The target was a ThiS family protein from Enterococcus, with the sequence: MMDINYLGKKQSFKISNLGEAINNLKGTDEDFKKAFFDQQEELKWNTVFVVNENVVEKNQIFSKELSEDSEVIVLLQLSGG

The starting binder, a nanobody (VHH) numbered sequentially along its chain, was: QVQLVESGGGLVQPGGSLRLSCAASGFTVSDYDMAWFRQAPGKEREGVSWLLVTYNTRTYVDSVKDRFTISRHNANNTVYLQMNMLKPEDTAIYYCAAREGGLYLDLNGNYDYWGQGTQVTVSS

All structures and binding effects here are computed estimates that would need confirmation by experiment.

In the first design, Tyr104Thr in CDR3 was predicted to make the nanobody bind far worse than the starting sequence, the initial reference. Tyr104 had rested against target Leu76 and Leu78, and the variant could not be placed reliably on the target. Threonine was probably too short to cover these leucines as the aromatic ring had.

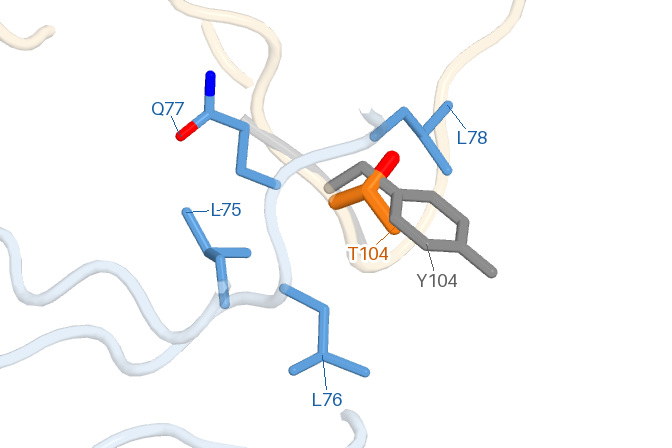
Binder Tyr104Thr is shown near target Leu76 and Leu78, with the old side chain gray, the new one orange and target residues blue. Here and below, any dashes link polar atoms that lie close in one sampled model; the description keeps to bonds found in a majority of the models.

For Tyr104Arg with Asp106Glu, the predicted outcome was a large loss of affinity. The pair put a charge where the ring had met the target leucines, and lengthened the CDR3 side chain that had hydrogen-bonded to the backbone of target Leu78. No dependable binding geometry emerged, and either substitution could have been responsible.

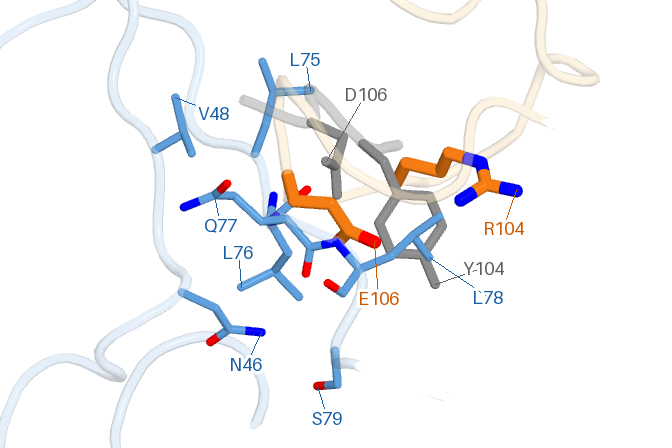
Binder Tyr104Arg and Asp106Glu are overlaid on the reference pose near target Leu76, Gln77 and Leu78.

The binder with Thr57Leu and Leu103Trp was a much weaker predicted hit than the reference. Thr57 in CDR2 had contacted target Ile73, and Leu103 in CDR3 had contacted target Leu7. Both replacements were bulkier and may have crowded these hydrophobic contacts, but the modelled complex was too uncertain to show this.

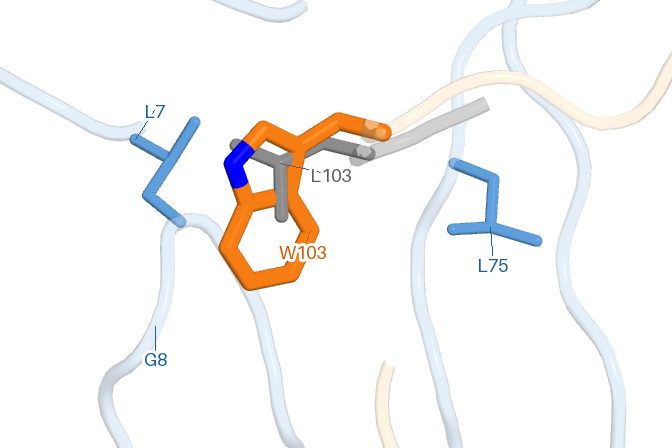
Binder Leu103Trp is shown near target Leu7, Gly8 and Leu75.

Tyr55Gly in CDR2 made the modelled binding far worse. Tyr55 had lain against target Asn5, Gly8, Ile73 and Leu75 while hydrogen-bonding to the backbone of Leu7 and Gly8, thereby bridging two distant stretches of the target sequence. Glycine offered no side chain for this role and may also have loosened the loop. The variant had no well-defined placement.

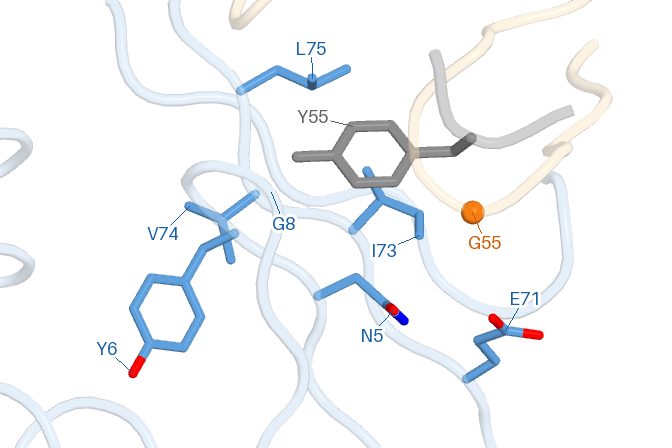
Binder Tyr55Gly is shown with target Asn5, Gly8, Ile73 and Leu75.

For Asn110Ala in CDR3, the computed result was a large drop in affinity. Asn110 had both touched target Leu78 and hydrogen-bonded to its backbone. A methyl side chain cannot form that bond and has less reach, which may explain why no convincing complex was obtained.

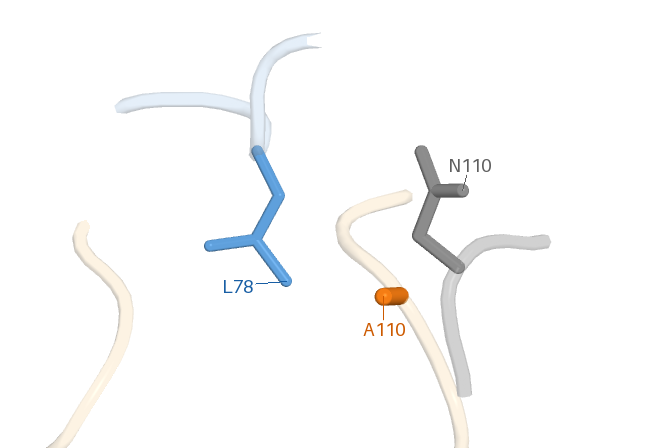
Binder Asn110Ala is overlaid on the reference pose beside target Leu78.

With Tyr55Phe, the binder was a weaker predicted hit than the reference. Phenylalanine retained the ring but lacked the hydroxyl needed to bond to the backbone of target Leu7 and Gly8. The penalty was smaller than with glycine, suggesting that ring and hydroxyl each contributed, although the position of this variant on the target was also uncertain.

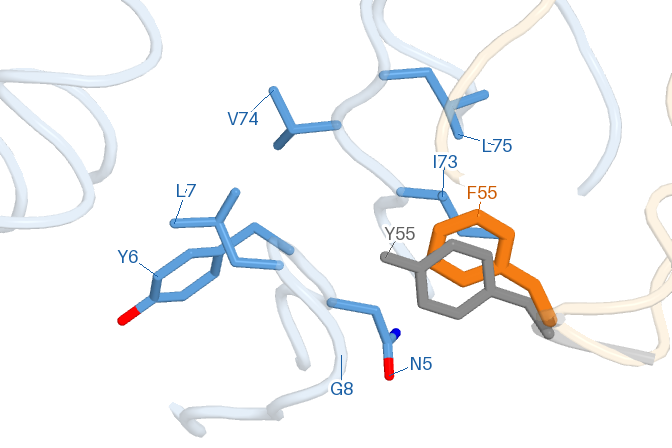
Binder Tyr55Phe is shown with target Asn5, Leu7, Gly8, Ile73 and Leu75.

Tyr104Leu was predicted to make the nanobody bind far worse. Leucine kept a hydrophobic group at the position facing target Leu76 and Leu78, yet gave no reliable complex. Hydrophobicity alone therefore seemed insufficient, and the length or flat face of tyrosine probably mattered.

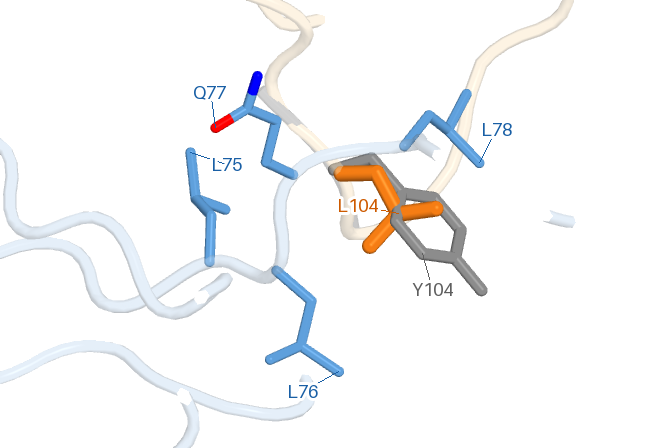
Binder Tyr104Leu is shown beside the target segment from Leu75 to Leu78.

For Tyr104Leu combined with Leu105Asp, the prediction was a large loss of affinity. Leu105 had sat against target Val48 and Leu75 and paired its backbone with that of Leu76. Burying a carboxylate among these nonpolar residues would be costly. However, the binding mode was unresolved and Tyr104Leu had been very damaging alone, so the effect of aspartate remained unknown.

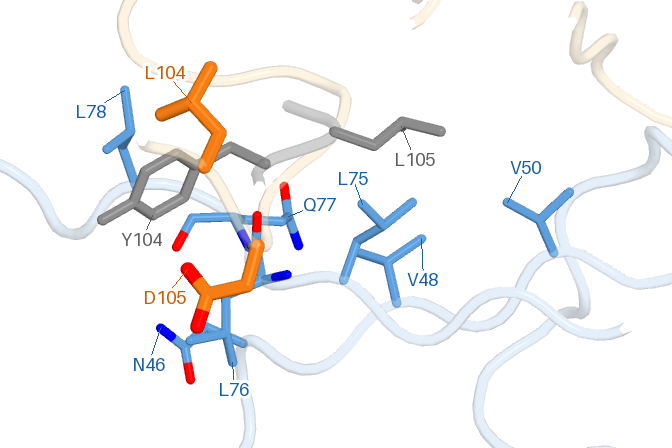
Binder Tyr104Leu and Leu105Asp are overlaid on the reference pose near target Val48, Leu75, Leu76 and Leu78.

The binder carrying only Asp106Glu was a much weaker hit than the reference in the predictions. Glutamate preserved the charge but added a methylene group, and the variant could not be positioned with confidence. The hydrogen bond to the backbone of target Leu78 may have depended on the shorter reach of aspartate.

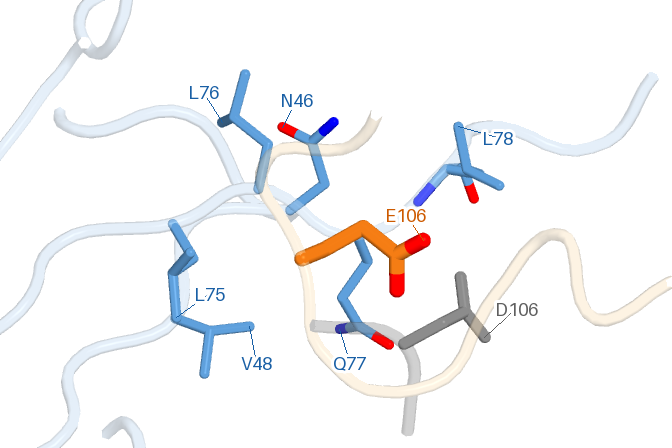
Binder Asp106Glu is overlaid on the reference pose near target Leu76, Gln77 and Leu78.

Arg99Ile and Asn108Gln, both in CDR3, together made the predicted binding better. Arg99 had leaned on target Leu78, and Asn108 had hydrogen-bonded to target Gln77, whereas their replacements only grazed those residues. New packing appeared elsewhere, between binder Leu52 and target Leu75 and between binder Asp106 and target Leu78. The benefit may thus have been indirect, arising from how the loops settled, and could not be assigned to either substitution. Both were carried forward in the new reference.

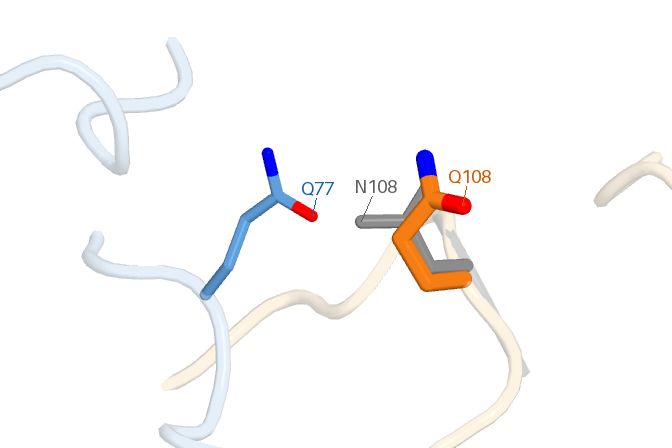
Binder Asn108Gln is shown beside target Gln77.

For Leu105Met with Asp106Asn, the expected outcome was a large loss of affinity against this reference. Methionine replaced the branched side chain that had met target Val48 and Leu75 with a more flexible one, while asparagine removed the charge from a residue bonded to and packed against target Leu78. Although both substitutions were conservative, no trustworthy complex resulted, and their effects could not be separated.

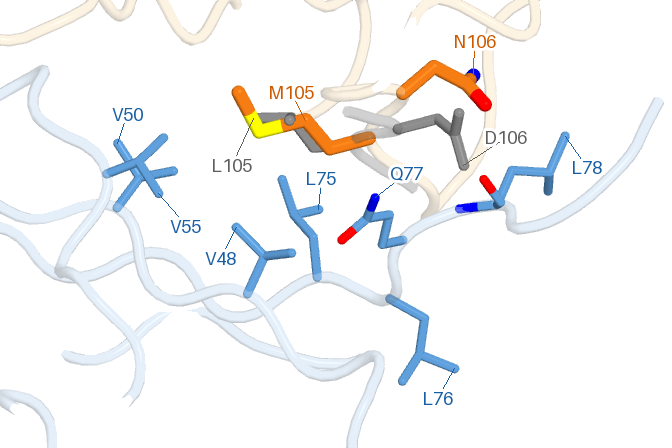
Binder Leu105Met and Asp106Asn are shown with target Val48, Leu75, Leu76 and Leu78.

The binder with Thr59Leu and Leu107Val was a far weaker predicted hit. In the reference, Thr59 in CDR2 touched target Val50 and Glu53 and hydrogen-bonded to the Glu53 backbone. Leu107 in CDR3 lay against target Gln77 and bonded to it through its own backbone. Extra bulk at position 59 or reduced reach at position 107 could have disturbed the fit, but the variant's placement was too doubtful to tell.

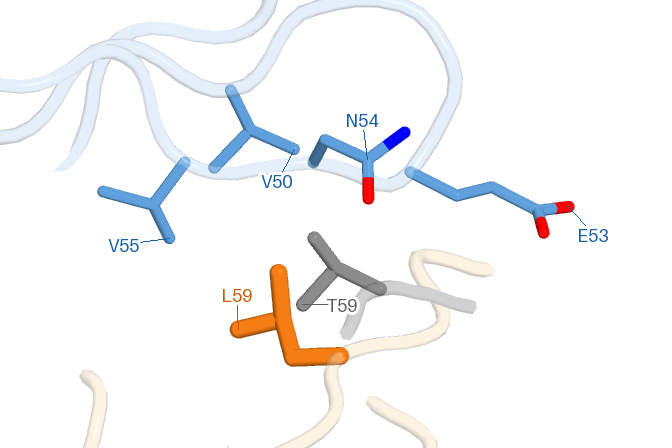
Binder Thr59Leu is shown with target Val50, Glu53, Asn54 and Val55.

Asn110His made the computed binding far worse. In the current reference, Asn110 still contacted target Leu78, though without its earlier hydrogen bond. The histidine variant yielded no clear binding mode. Together with the alanine result, this suggested that the size and shape of asparagine suited the site better than either a smaller group or a ring.

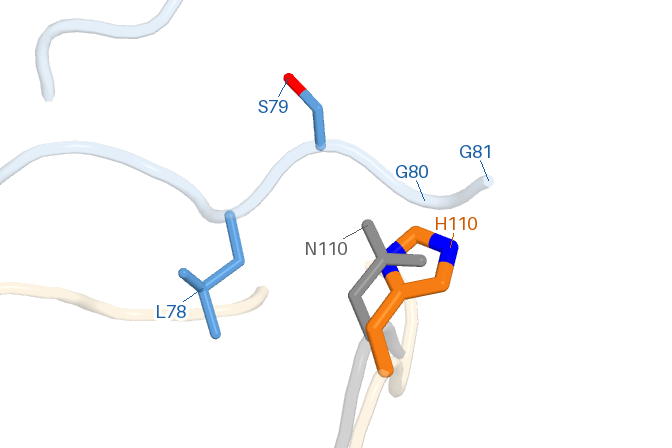
Binder Asn110His is shown beside the target tail from Leu78 to Gly81.

For Thr59Ala, the predicted outcome was a large gain of affinity. Alanine kept the contact with target Val50 but gave up the packing and hydrogen bond to Glu53, and binder Lys65 lost a hydrogen bond to the backbone of target Asn52. These losses did not explain the gain. One possibility was that a methyl group fitted more easily against Val50 and avoided partly burying a hydroxyl. This design became the reference.

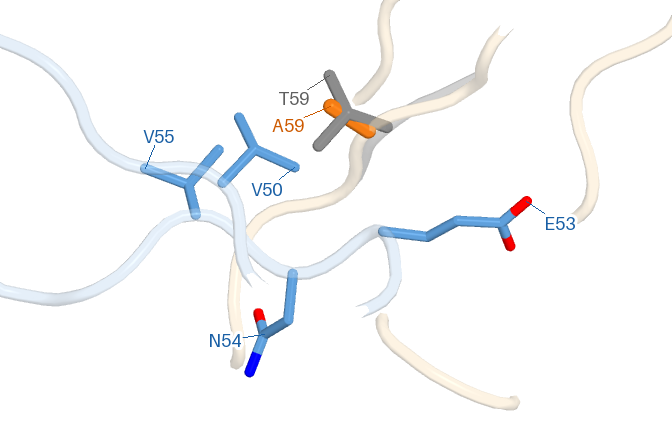
Binder Thr59Ala is shown with target Val50, Glu53, Asn54 and Val55.

With Ala59Thr and Asn110Asp, the binder was a much weaker modelled hit than the new reference. The substituted residues still met target Val50 and Leu78, respectively. The backbones of binder Tyr60 and Leu103 gained hydrogen bonds to target Asn54 and Leu76, while binder Arg58 lost its packing against target Glu53. Restoring threonine reversed the preceding substitution and might alone have accounted for the decline, leaving the effect of a charge at position 110 undetermined.

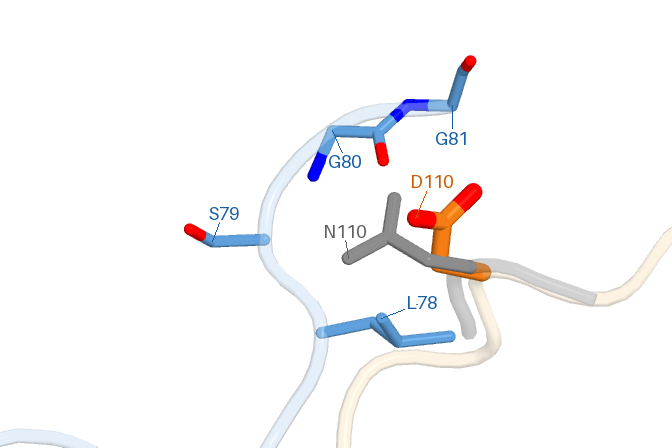
Binder Asn110Asp is shown beside target Leu78, Ser79, Gly80 and Gly81.

Asp106Tyr together with Leu107Lys was predicted to make the nanobody bind far worse. Tyr106 still touched target Leu78 and Lys107 still touched target Gln77, but the hydrogen bonds at both positions disappeared. Packing was also lost between binder Tyr55 and target Gly8, and between binder Asn110 and target Leu78. The longer side chains may have shifted CDR3 along the target's tail, although neither was tested alone.

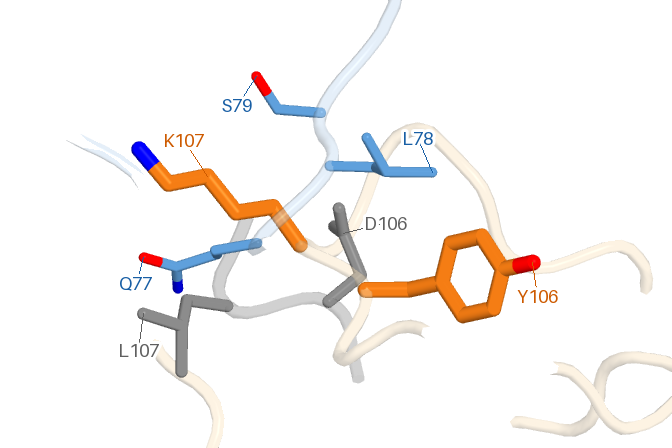
Binder Asp106Tyr and Leu107Lys are shown near target Gln77, Leu78 and Ser79, with the reference binder overlaid on the new pose.

For Leu52Lys in CDR2, the computed outcome was a large loss of affinity. Lysine maintained contact with target Leu75, but binder Leu105 no longer met target Val48, and binder Asp106 lost its packing against target Leu78. A charged group was probably poorly accommodated beside this hydrophobic patch, with the disturbance spreading to CDR3.

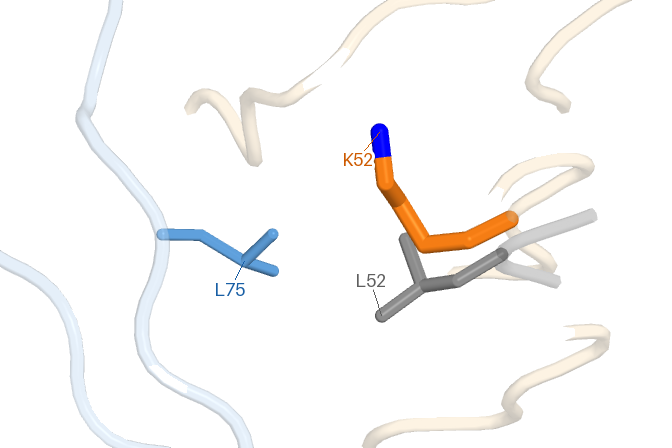
Binder Leu52Lys is shown beside target Leu75.

The binder with Ala59Leu was a far weaker predicted hit than the reference. Alanine had fitted against target Val50, whereas leucine gave no credible arrangement of the two proteins. Since both polar threonine and nonpolar leucine fared worse than alanine, limited space was the likeliest constraint. Bulk here might hinder the adjacent framework residue Tyr60 from pairing its backbone with target Glu53 and Val55.

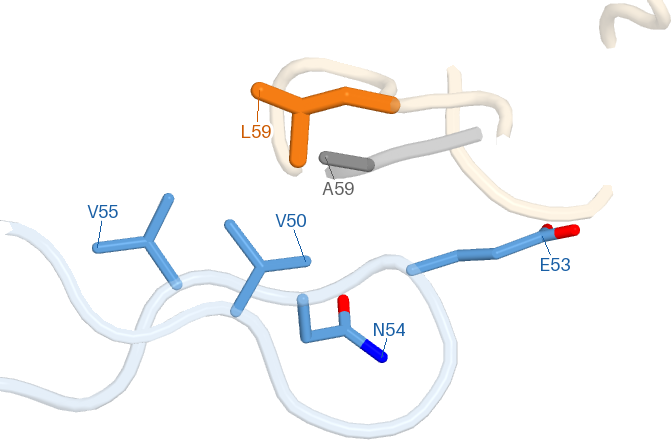
Binder Ala59Leu is shown with target Val50, Glu53, Asn54 and Val55.

Tyr55Ala made the modelled binding far worse. Alanine formed no persistent contact with the target, forfeiting the packing against Asn5, Gly8, Ile73 and Leu75 and the hydrogen bonds to the Leu7 and Gly8 backbone. Binder Leu103 also came away from target Leu7, suggesting that the tyrosine helped to support a neighbouring contact.

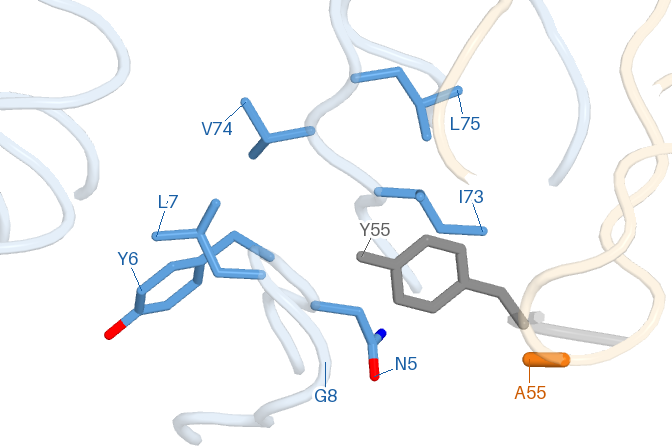
Binder Tyr55Ala is shown with target Asn5, Leu7, Gly8, Ile73 and Leu75.

The best design overall carried Thr59Ala, Arg99Ile and Asn108Gln. It was predicted to bind far better than the starting nanobody, and its interface was modelled with confidence.

Its sequence was: QVQLVESGGGLVQPGGSLRLSCAASGFTVSDYDMAWFRQAPGKEREGVSWLLVTYNTRAYVDSVKDRFTISRHNANNTVYLQMNMLKPEDTAIYYCAAIEGGLYLDLQGNYDYWGQGTQVTVSS

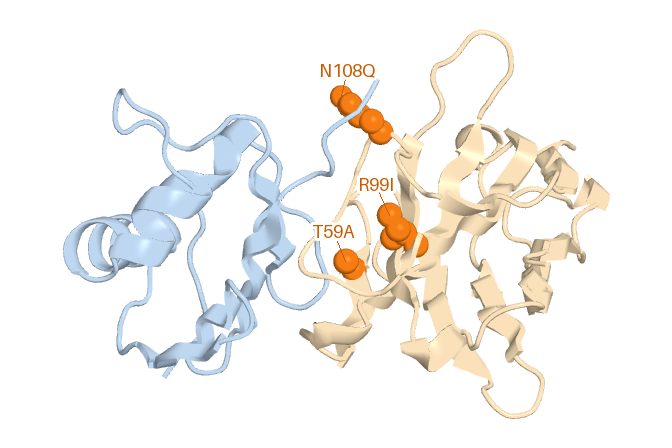
The final complex is shown with the target pale blue, the binder pale orange and the side chains that differ from the start as orange spheres.

Taken together, the predictions favored a binder that covered the target's hydrophobic strand residues and hydrogen-bonded to the nearby backbone. In CDR2, they favored tyrosine at position 55, with its ring against target Ile73 and Leu75 and its hydroxyl available to the loop at Leu7 and Gly8. They also preferred nonpolar Leu52 beside target Leu75 and a small alanine at position 59 against target Val50. Framework residues Tyr60, Asp62 and Lys65 engaged the target from Glu53 to Val55 but were never varied.

In CDR3, the predictions favored aromatic Tyr104 against target Leu76 and Leu78, and the short polar side chains of Asp106 and Asn110 at target Leu78. Binder leucines 103, 105 and 107 also carried the interface, although they were only substituted alongside other residues. Ile99 and Gln108 were favored as a pair despite making little direct contact. The changes to avoid, by these estimates, were replacing either interface tyrosine at 55 or 104, enlarging position 59, placing lysine at 52, and altering the side-chain size at 106 or 110.